# Designing a nanobody against a LysR family regulator

The target is a LysR family transcriptional regulator from Holdemanella.

Target sequence: MNLTKYDVFFKVLETKTISQAAKELGYSQSAVSQTIKSLEEELEATLFIRQKSGVILSKDGHAYLPYLKSVQASLANLRTKKQEMKGLDQAILRIGTFTSISRHLLPSLMKEFIEMYNLNCIKVNIQILNNNY

Starting nanobody, numbered sequentially along the chain: QVQLQESGGGLVQSGGSLRLSCAASRNYVISGVVGWYRQAPGNQRELVASIDLFDRTKYVDSVKGRFTISRDIAENTVYLQMNSLNPEDTAVYYCKGQLLDDDELDDYWGKGTQVTVSS

Predicted starting complex, target first:
Amino acid sequence: MNLTKYDVFFKVLETKTISQAAKELGYSQSAVSQTIKSLEEELEATLFIRQKSGVILSKDGHAYLPYLKSVQASLANLRTKKQEMKGLDQAILRIGTFTSISRHLLPSLMKEFIEMYNLNCIKVNIQILNNNY
Amino acid sequence: QVQLQESGGGLVQSGGSLRLSCAASRNYVISGVVGWYRQAPGNQRELVASIDLFDRTKYVDSVKGRFTISRDIAENTVYLQMNSLNPEDTAVYYCKGQLLDDDELDDYWGKGTQVTVSS
């Protein structure tokens, strides 16, 4: 799915600058700024205040924040359903394991998992937990 | 004028519970990271728990599983629910928050609230 104005809003909130948000999203700064402006026009409110070192969330932005979070959560659920309907054939499975578990147990567990869900293509990243985490 | 005010401290028996509140005055909005800190006599002030705008939380290991930080945007208040208290939790608890006043974001400390846990 394409990035939405809500994805842009939350990236700006996280990075606290238009420039870093643009960099992380792969957009120009003007594209990010214009997207935020469009959202602000739709809500008839200023969401971000310019500061010396970037942006901060306005009082109106704080009032909208719970609702914007709800929209973003619903979009995340929609994206998850899209992946579910494509199956797990393009999923990335990240497994934290200890060395002895990965050597002796993980191959058979992965085989059963793949067979149980009829997965055609799975990328598996195994992270060895150094016994101290 | 006080920008952050803690409440809910007091004396409690070991194993008991308290709920601390940190309220921003009405001219301010809690806009960034809010943290609860504590300071026992003779010690440095230490971070206990924090929460950000994304509701991501952090806890010091000694309180993990016993303390819960939360926020209520409508009440402009951050809470610290403290369960299974023990005498080592005795301290003055301070709220530190990033507050928005019109167009300015700055850090503020509350005055502190005493928590005393008897054995």

All structures here are computed models, and the binding outcomes drawn from them are predictions, not measurements.

## CDR2 and the target's helices

The first variant puts tryptophan in place of Leu53 in CDR2 and asparagine in place of Leu105 in CDR3. Leu53 rests against target His62 and Leu65, its backbone hydrogen-bonded to target Lys69, while Leu105 meets target Ile56. The modelled interface deteriorates sharply, and no reliable pose emerges. Tryptophan may be too bulky, or asparagine too polar for its hydrophobic partner.

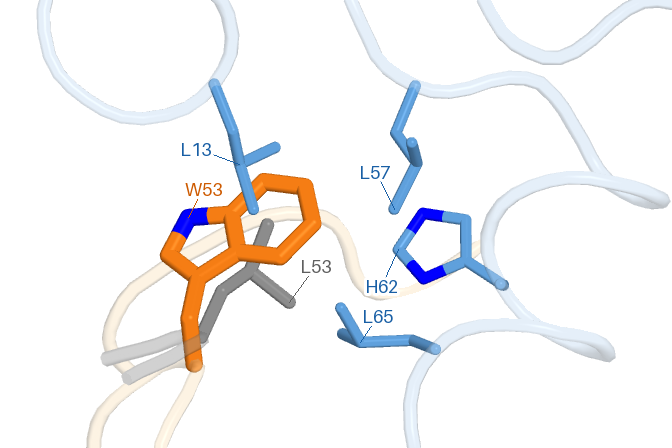
Tryptophan (orange) in place of Leu53 (gray), with target Leu13, Leu57, His62 and Leu65 (blue). Here and below, any dashes link polar atoms that lie close in one sampled model; the text counts only contacts that most of the models share.

With the starting design still the baseline, the next variant has tyrosine in place of Phe54, which lies against target Leu13 and Glu14. A large deterioration follows, leaving the binder's placement uncertain. Only a hydroxyl has been added, which suggests that the site tolerates extra length or polarity poorly.

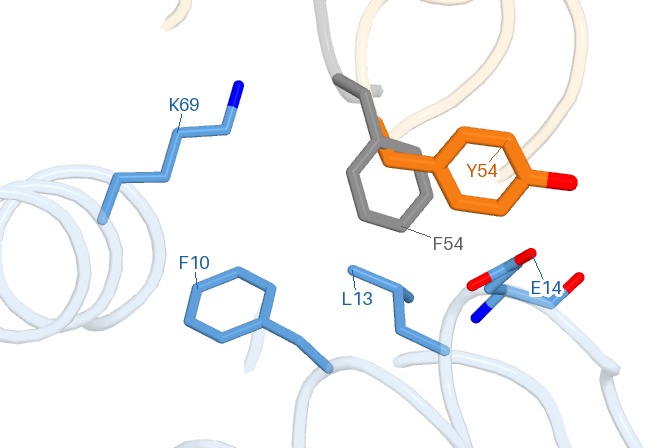
Tyrosine in place of Phe54, with target Phe10, Leu13, Glu14 and Lys69.

Histidine in place of Phe54 alters the same contact, together with phenylalanine in place of Arg56, which grazes target Glu14. The modelled interface deteriorates greatly and has no dependable pose. Either a more polar ring beside target Leu13 or the loss of positive charge near Glu14 could be responsible.

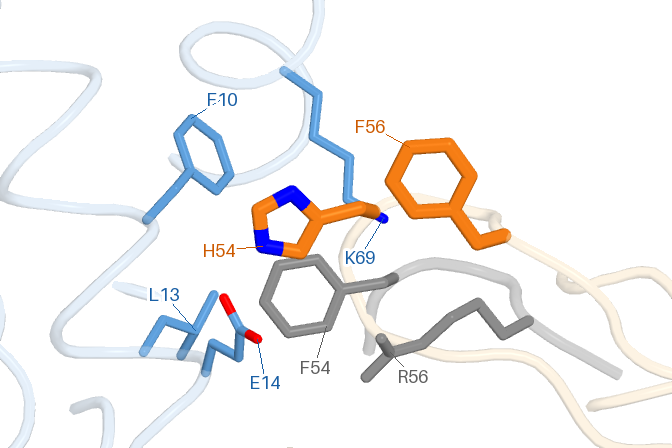
Histidine in place of Phe54 and phenylalanine in place of Arg56, near target Leu13 and Glu14.

## CDR1 and CDR3 around target Lys59

Threonine in place of Val29 is paired with isoleucine in place of Leu100. The valine touches target Lys59 and His62, and the leucine touches target Ser58 and Lys59. The result is a severe deterioration, without a trustworthy pose. Both mutations roughly preserve size, so added polarity or altered branching is the likelier cause.

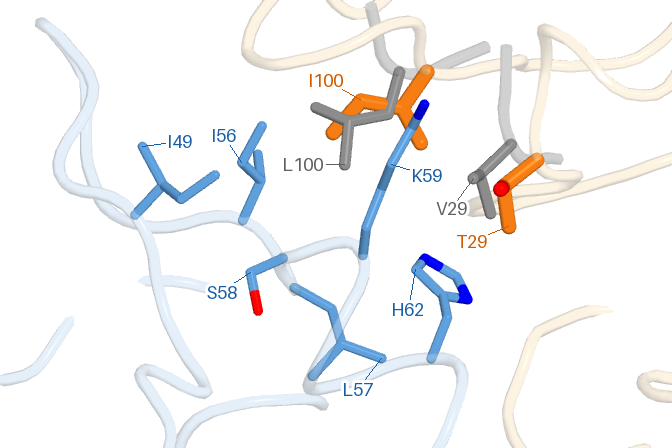
Isoleucine in place of Leu100 and threonine in place of Val29, near target Ser58, Lys59 and His62.

## The patch at target Leu13, and the CDR3 loop

The next variant carries leucine in place of Phe54, the neighbor of target Leu13 and Glu14, and lysine in place of Glu104, which has no stable target contact. The modelled interface improves, and this becomes the baseline. Leu54 keeps both neighbors and also reaches target Phe10, while Lys104 finds no lasting partner. A flexible aliphatic side chain may fit better than a ring, though the charge reversal could also contribute.

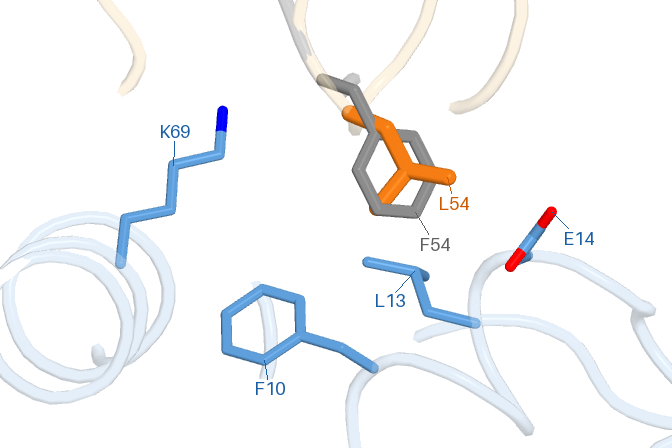
Leucine in place of Phe54, with target Phe10, Leu13, Glu14 and Lys69.

Proline in place of Gln98 changes a CDR3 residue that makes no consistent contact with the target. This improves the modelled interface, and Pro98 joins the baseline. It has no steady contact either, and binder Leu53 loses its contact with target His62, so the contacts do not explain the gain. Proline restricts the backbone and may hold the loop in a favorable shape.

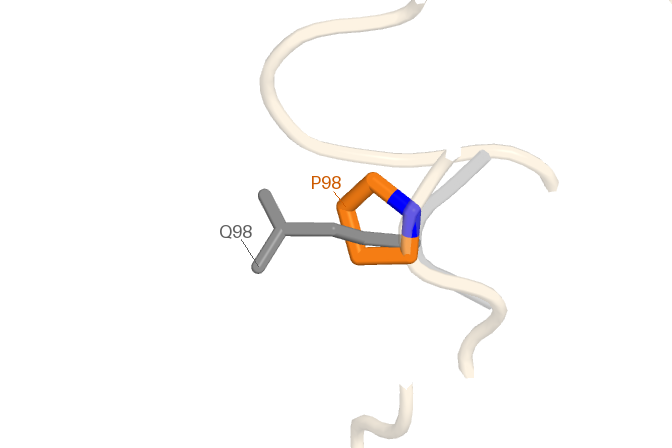
Proline in place of Gln98, with no target residue close enough to draw.

Isoleucine in place of Leu54 comes with glycine in place of Leu100. The former leucine sits against target Phe10, Leu13 and Glu14, the latter against target Ser58 and Lys59. The modelled interface deteriorates steeply, with no convincing pose. Glycine removes a packing side chain and loosens the backbone, while isoleucine branches closer to the main chain; either might spoil the fit.

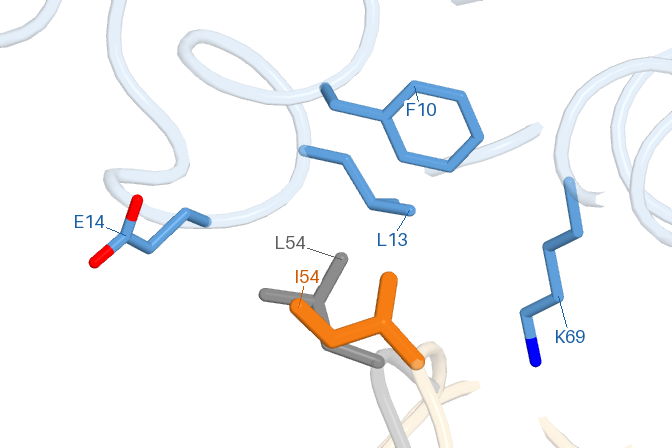
Isoleucine in place of Leu54, overlaid on the baseline pose near target Phe10, Leu13 and Glu14.

Asparagine in place of Leu54 is a single mutation at that same patch. The deterioration is large, and the binder cannot be placed reliably. Since asparagine is close to leucine in size, its polar amide is probably what suits target Phe10 and Leu13 so poorly.

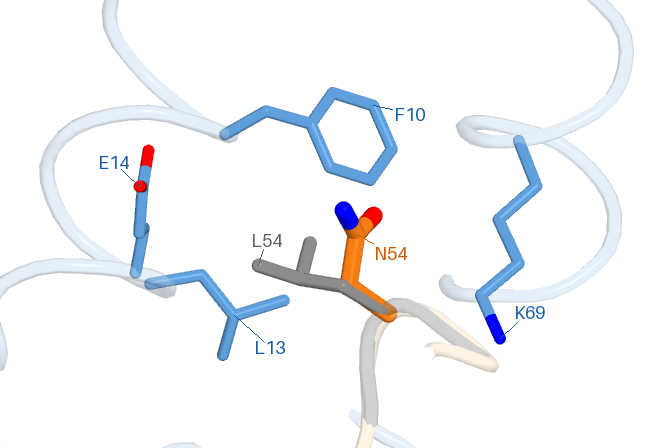
Asparagine in place of Leu54, overlaid on the baseline pose near target Phe10, Leu13 and Glu14.

Phenylalanine in place of Leu54 and glutamate in place of Lys104 restore two starting residues, one on this patch and one without a steady partner. The modelled interface deteriorates. Phe54 touches target Phe10, Leu13 and Glu14 just as leucine does, so reaching Phe10 cannot alone explain the earlier gain. Binder Leu53 loses contact with target Leu13, hinting that the ring disturbs its neighbor, but the effects of the two mutations remain unseparated.

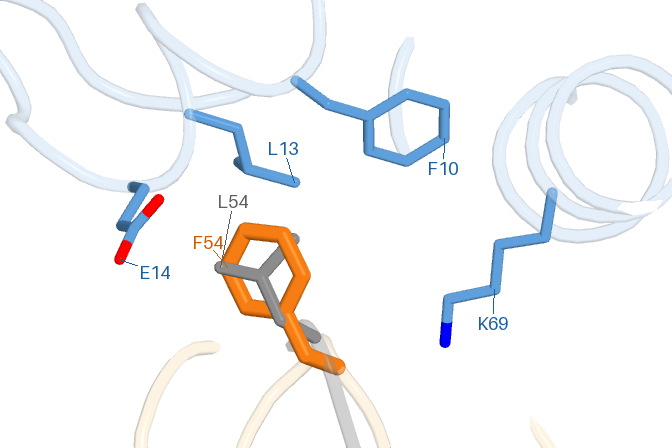
Phenylalanine in place of Leu54, with target Phe10, Leu13, Glu14 and Lys69.

## Binder position 53 and target Leu65

Another variant combines leucine in place of Val29, which contacts target Lys59 and His62, with valine in place of Leu53. In the baseline, Leu53 touches target Leu13 and Leu65 and keeps its backbone bond to target Lys69. The modelled interface deteriorates drastically, and the pose is unresolved. Both positions stay hydrophobic, which points to size or shape.

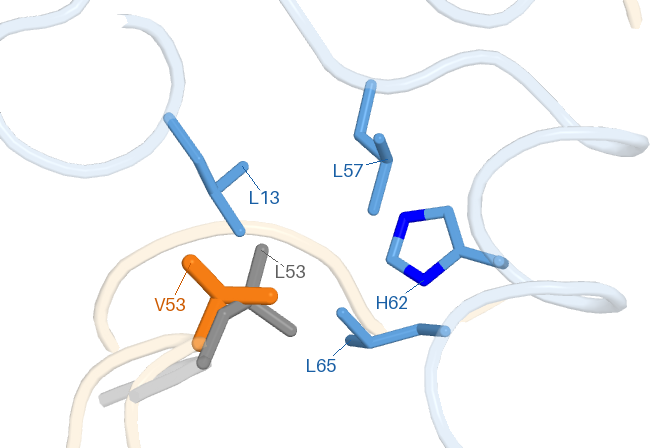
Valine in place of Leu53, with target Leu13, Leu57, His62 and Leu65.

Isoleucine in place of that same Leu53 is accompanied by glycine in place of Asp103, which leans on target Ile49. A large deterioration results. Ile53 touches target Leu13, Leu57 and His62 but lacks the Leu65 contact and Lys69 bond, while the Gly103 backbone hydrogen-bonds to target Gln51. Binder Arg71 also comes near target Lys69, so charge repulsion may compound the altered packing.

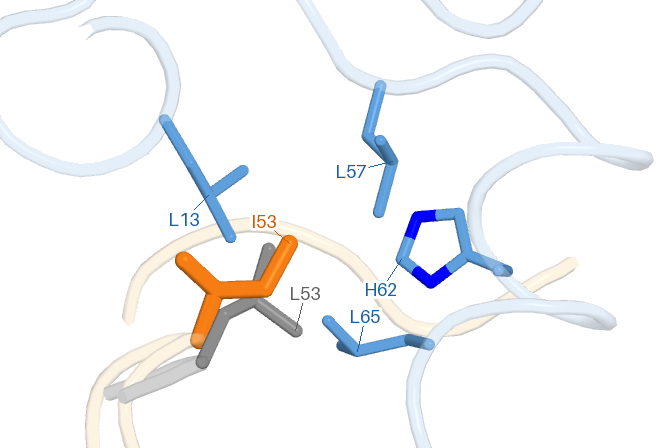
Isoleucine in place of Leu53, with target Leu13, Leu57, His62 and Leu65.

## CDR3 and the target's strands

Methionine in place of Leu105 changes the side chain that meets target Ile56. The modelled interface is essentially unchanged, and the baseline keeps leucine. Methionine makes the same contact, suggesting that another hydrophobic side chain of similar size can serve here.

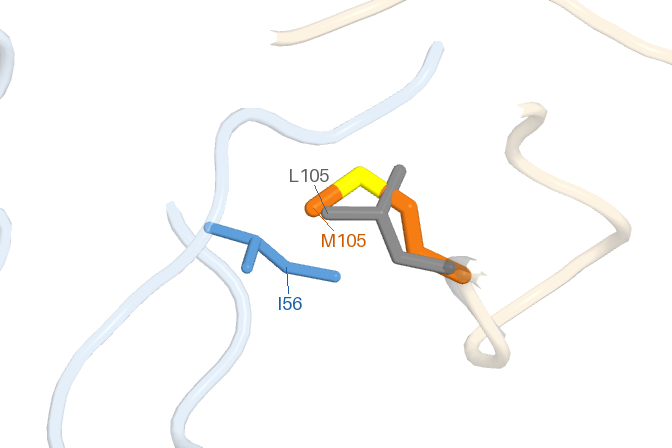
Methionine in place of Leu105, beside target Ile56.

Next come leucine in place of Asp55, which forms a salt bridge with target Lys69, and lysine in place of Asp103, beside target Ile49. Together they make the modelled interface deteriorate. Lys103 still rests on Ile49, whereas Leu55 only brushes Lys69, so the missing salt bridge is the more plausible cause, though it is not isolated.

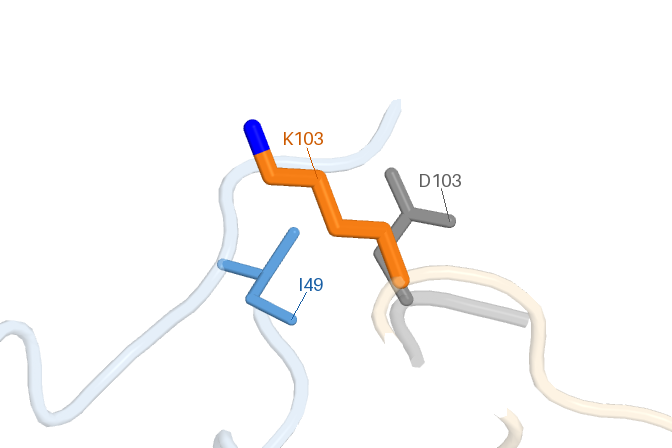
Lysine in place of Asp103, beside target Ile49.

Alanine in place of Pro98 revisits a position with no stable target contact. The modelled interface deteriorates sharply. Alanine gains no partner, and binder Leu53 touches target His62 again. Proline thus outperforms both glutamine and alanine, consistent with an effect on loop shape.

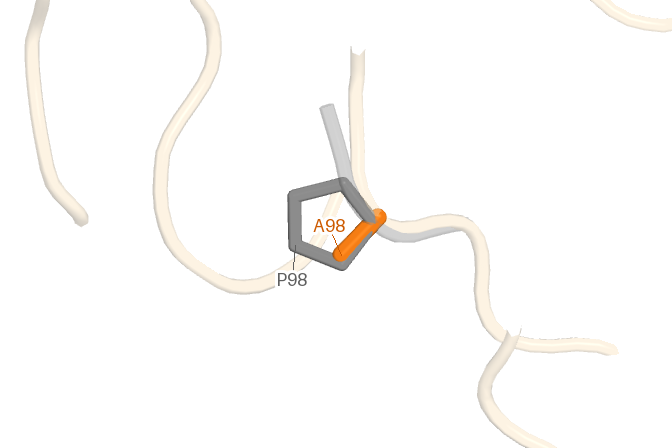
Alanine in place of Pro98, with no target residue close enough to draw.

Glutamate in place of Leu100 brings a negative charge to the contact with target Ser58 and Lys59. The deterioration is severe, and no credible pose remains. A nearby lysine does not guarantee a useful salt bridge: much of its side chain is hydrocarbon, and nonpolar packing may matter more here.

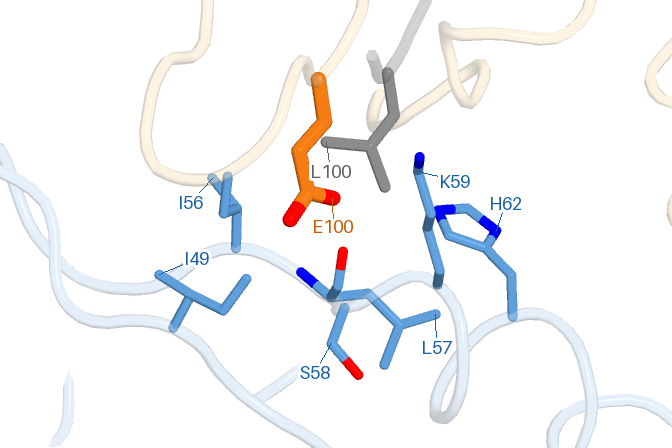
Glutamate in place of Leu100, near target Ile49, Ile56, Ser58 and Lys59.

Lysine in place of Asp101 is combined with glutamate in place of Asp107. Asp101 only skims target Lys59, and Asp107 has no regular partner on the target. The modelled interface improves, and both mutations enter the baseline. Neither new residue makes a steady contact, and target Lys59 loses both its hydrogen bond with the backbone of binder Asn27 and its packing with binder Val29. The contacts leave this gain unexplained.

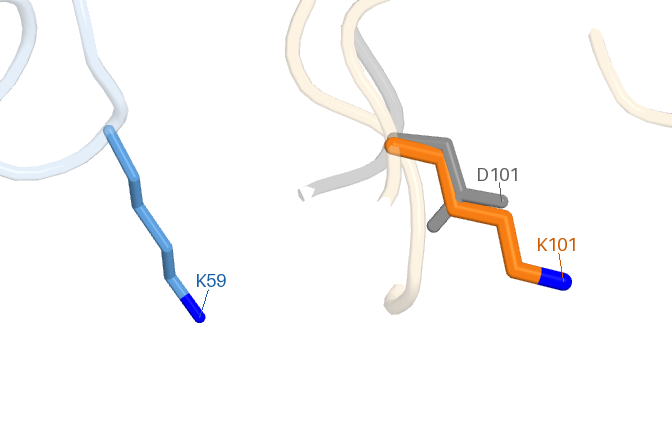
Lysine in place of Asp101, near target Lys59.

## Around target His62 and Glu14

Asparagine in place of Ser31 is paired with methionine in place of Arg56. Ser31 nestles against target His62 and hydrogen-bonds to it, while Arg56 now forms a salt bridge with target Glu14. The modelled interface deteriorates greatly. Asn31 bonds instead to the backbone of target Leu57, the backbone of binder Ile30 bonds to target His62, and Met56 has no stable contact. The new bonds apparently fail to compensate for the lost interactions.

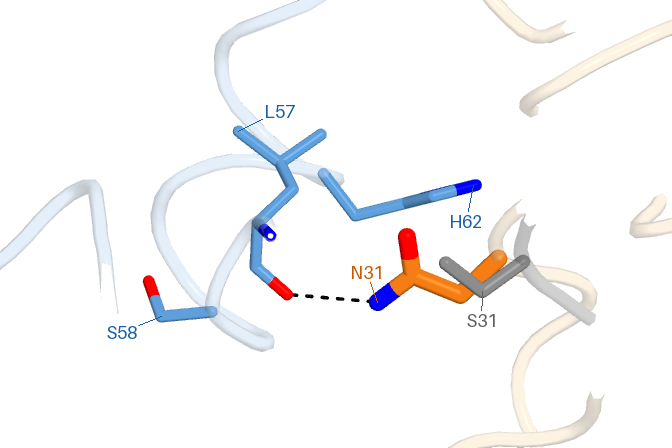
Asparagine in place of Ser31, with target Leu57, Ser58 and His62.

Aspartate in place of Leu54 changes the residue lying against target Phe10, Leu13 and Glu14. The modelled interface suffers a large deterioration, with no reliable pose. Burying a carboxylate against hydrophobic residues is probably costly, and target Glu14 may repel it as well.

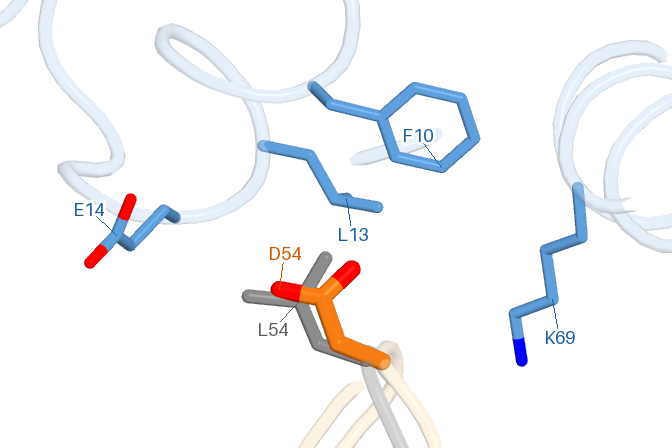
Aspartate in place of Leu54, overlaid on the baseline pose near target Phe10, Leu13 and Glu14.

## The interface as a whole

The best design differs from the start by carrying Leu54, Pro98, Lys101, Lys104 and Glu107. Its modelled interface is greatly improved and is predicted with confidence.

Its sequence is: QVQLQESGGGLVQSGGSLRLSCAASRNYVISGVVGWYRQAPGNQRELVASIDLLDRTKYVDSVKGRFTISRDIAENTVYLQMNSLNPEDTAVYYCKGPLLKDDKLDEYWGKGTQVTVSS

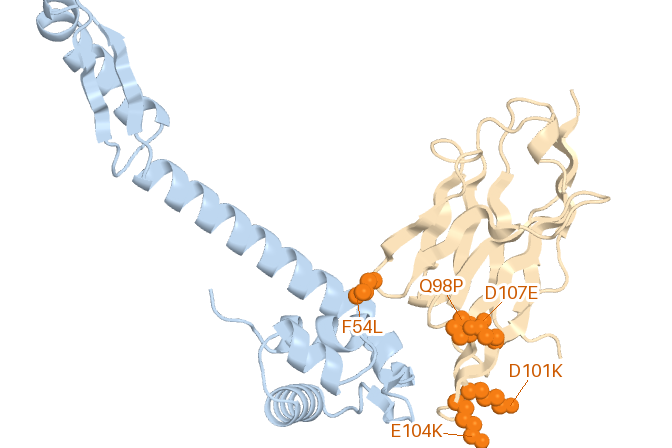
The final complex, with the target pale blue, the binder pale orange and the mutated side chains as orange spheres.

On the target's helices, the predictions favor hydrophobic packing flanked by complementary charges. Binder Leu53 covers target Leu13, Leu57 and Leu65, and binder Leu54 meets target Phe10, Leu13 and Glu14. Beside them, binder Asp55 and Arg56 pair with target Lys69 and Glu14, respectively. Target His62 is met by the binder's small, hydrogen-bonding Ser31 and its nonpolar Val29 and framework Ile73.

In CDR3, they favor proline at 98, leucine at 100 against target Ser58 and Lys59, and leucine or methionine at 105 against target Ile56, with binder Asp103 contacting target Ile49 and Gln51. The binder's Lys101, Lys104 and Glu107 have no individually established benefit.

The predictions argue most directly against polar or acidic side chains at binder position 54, glutamate at 100 and loss of Pro98. Paired mutations also suggest keeping both salt bridges and avoiding bulky or beta-branched replacements for Leu53.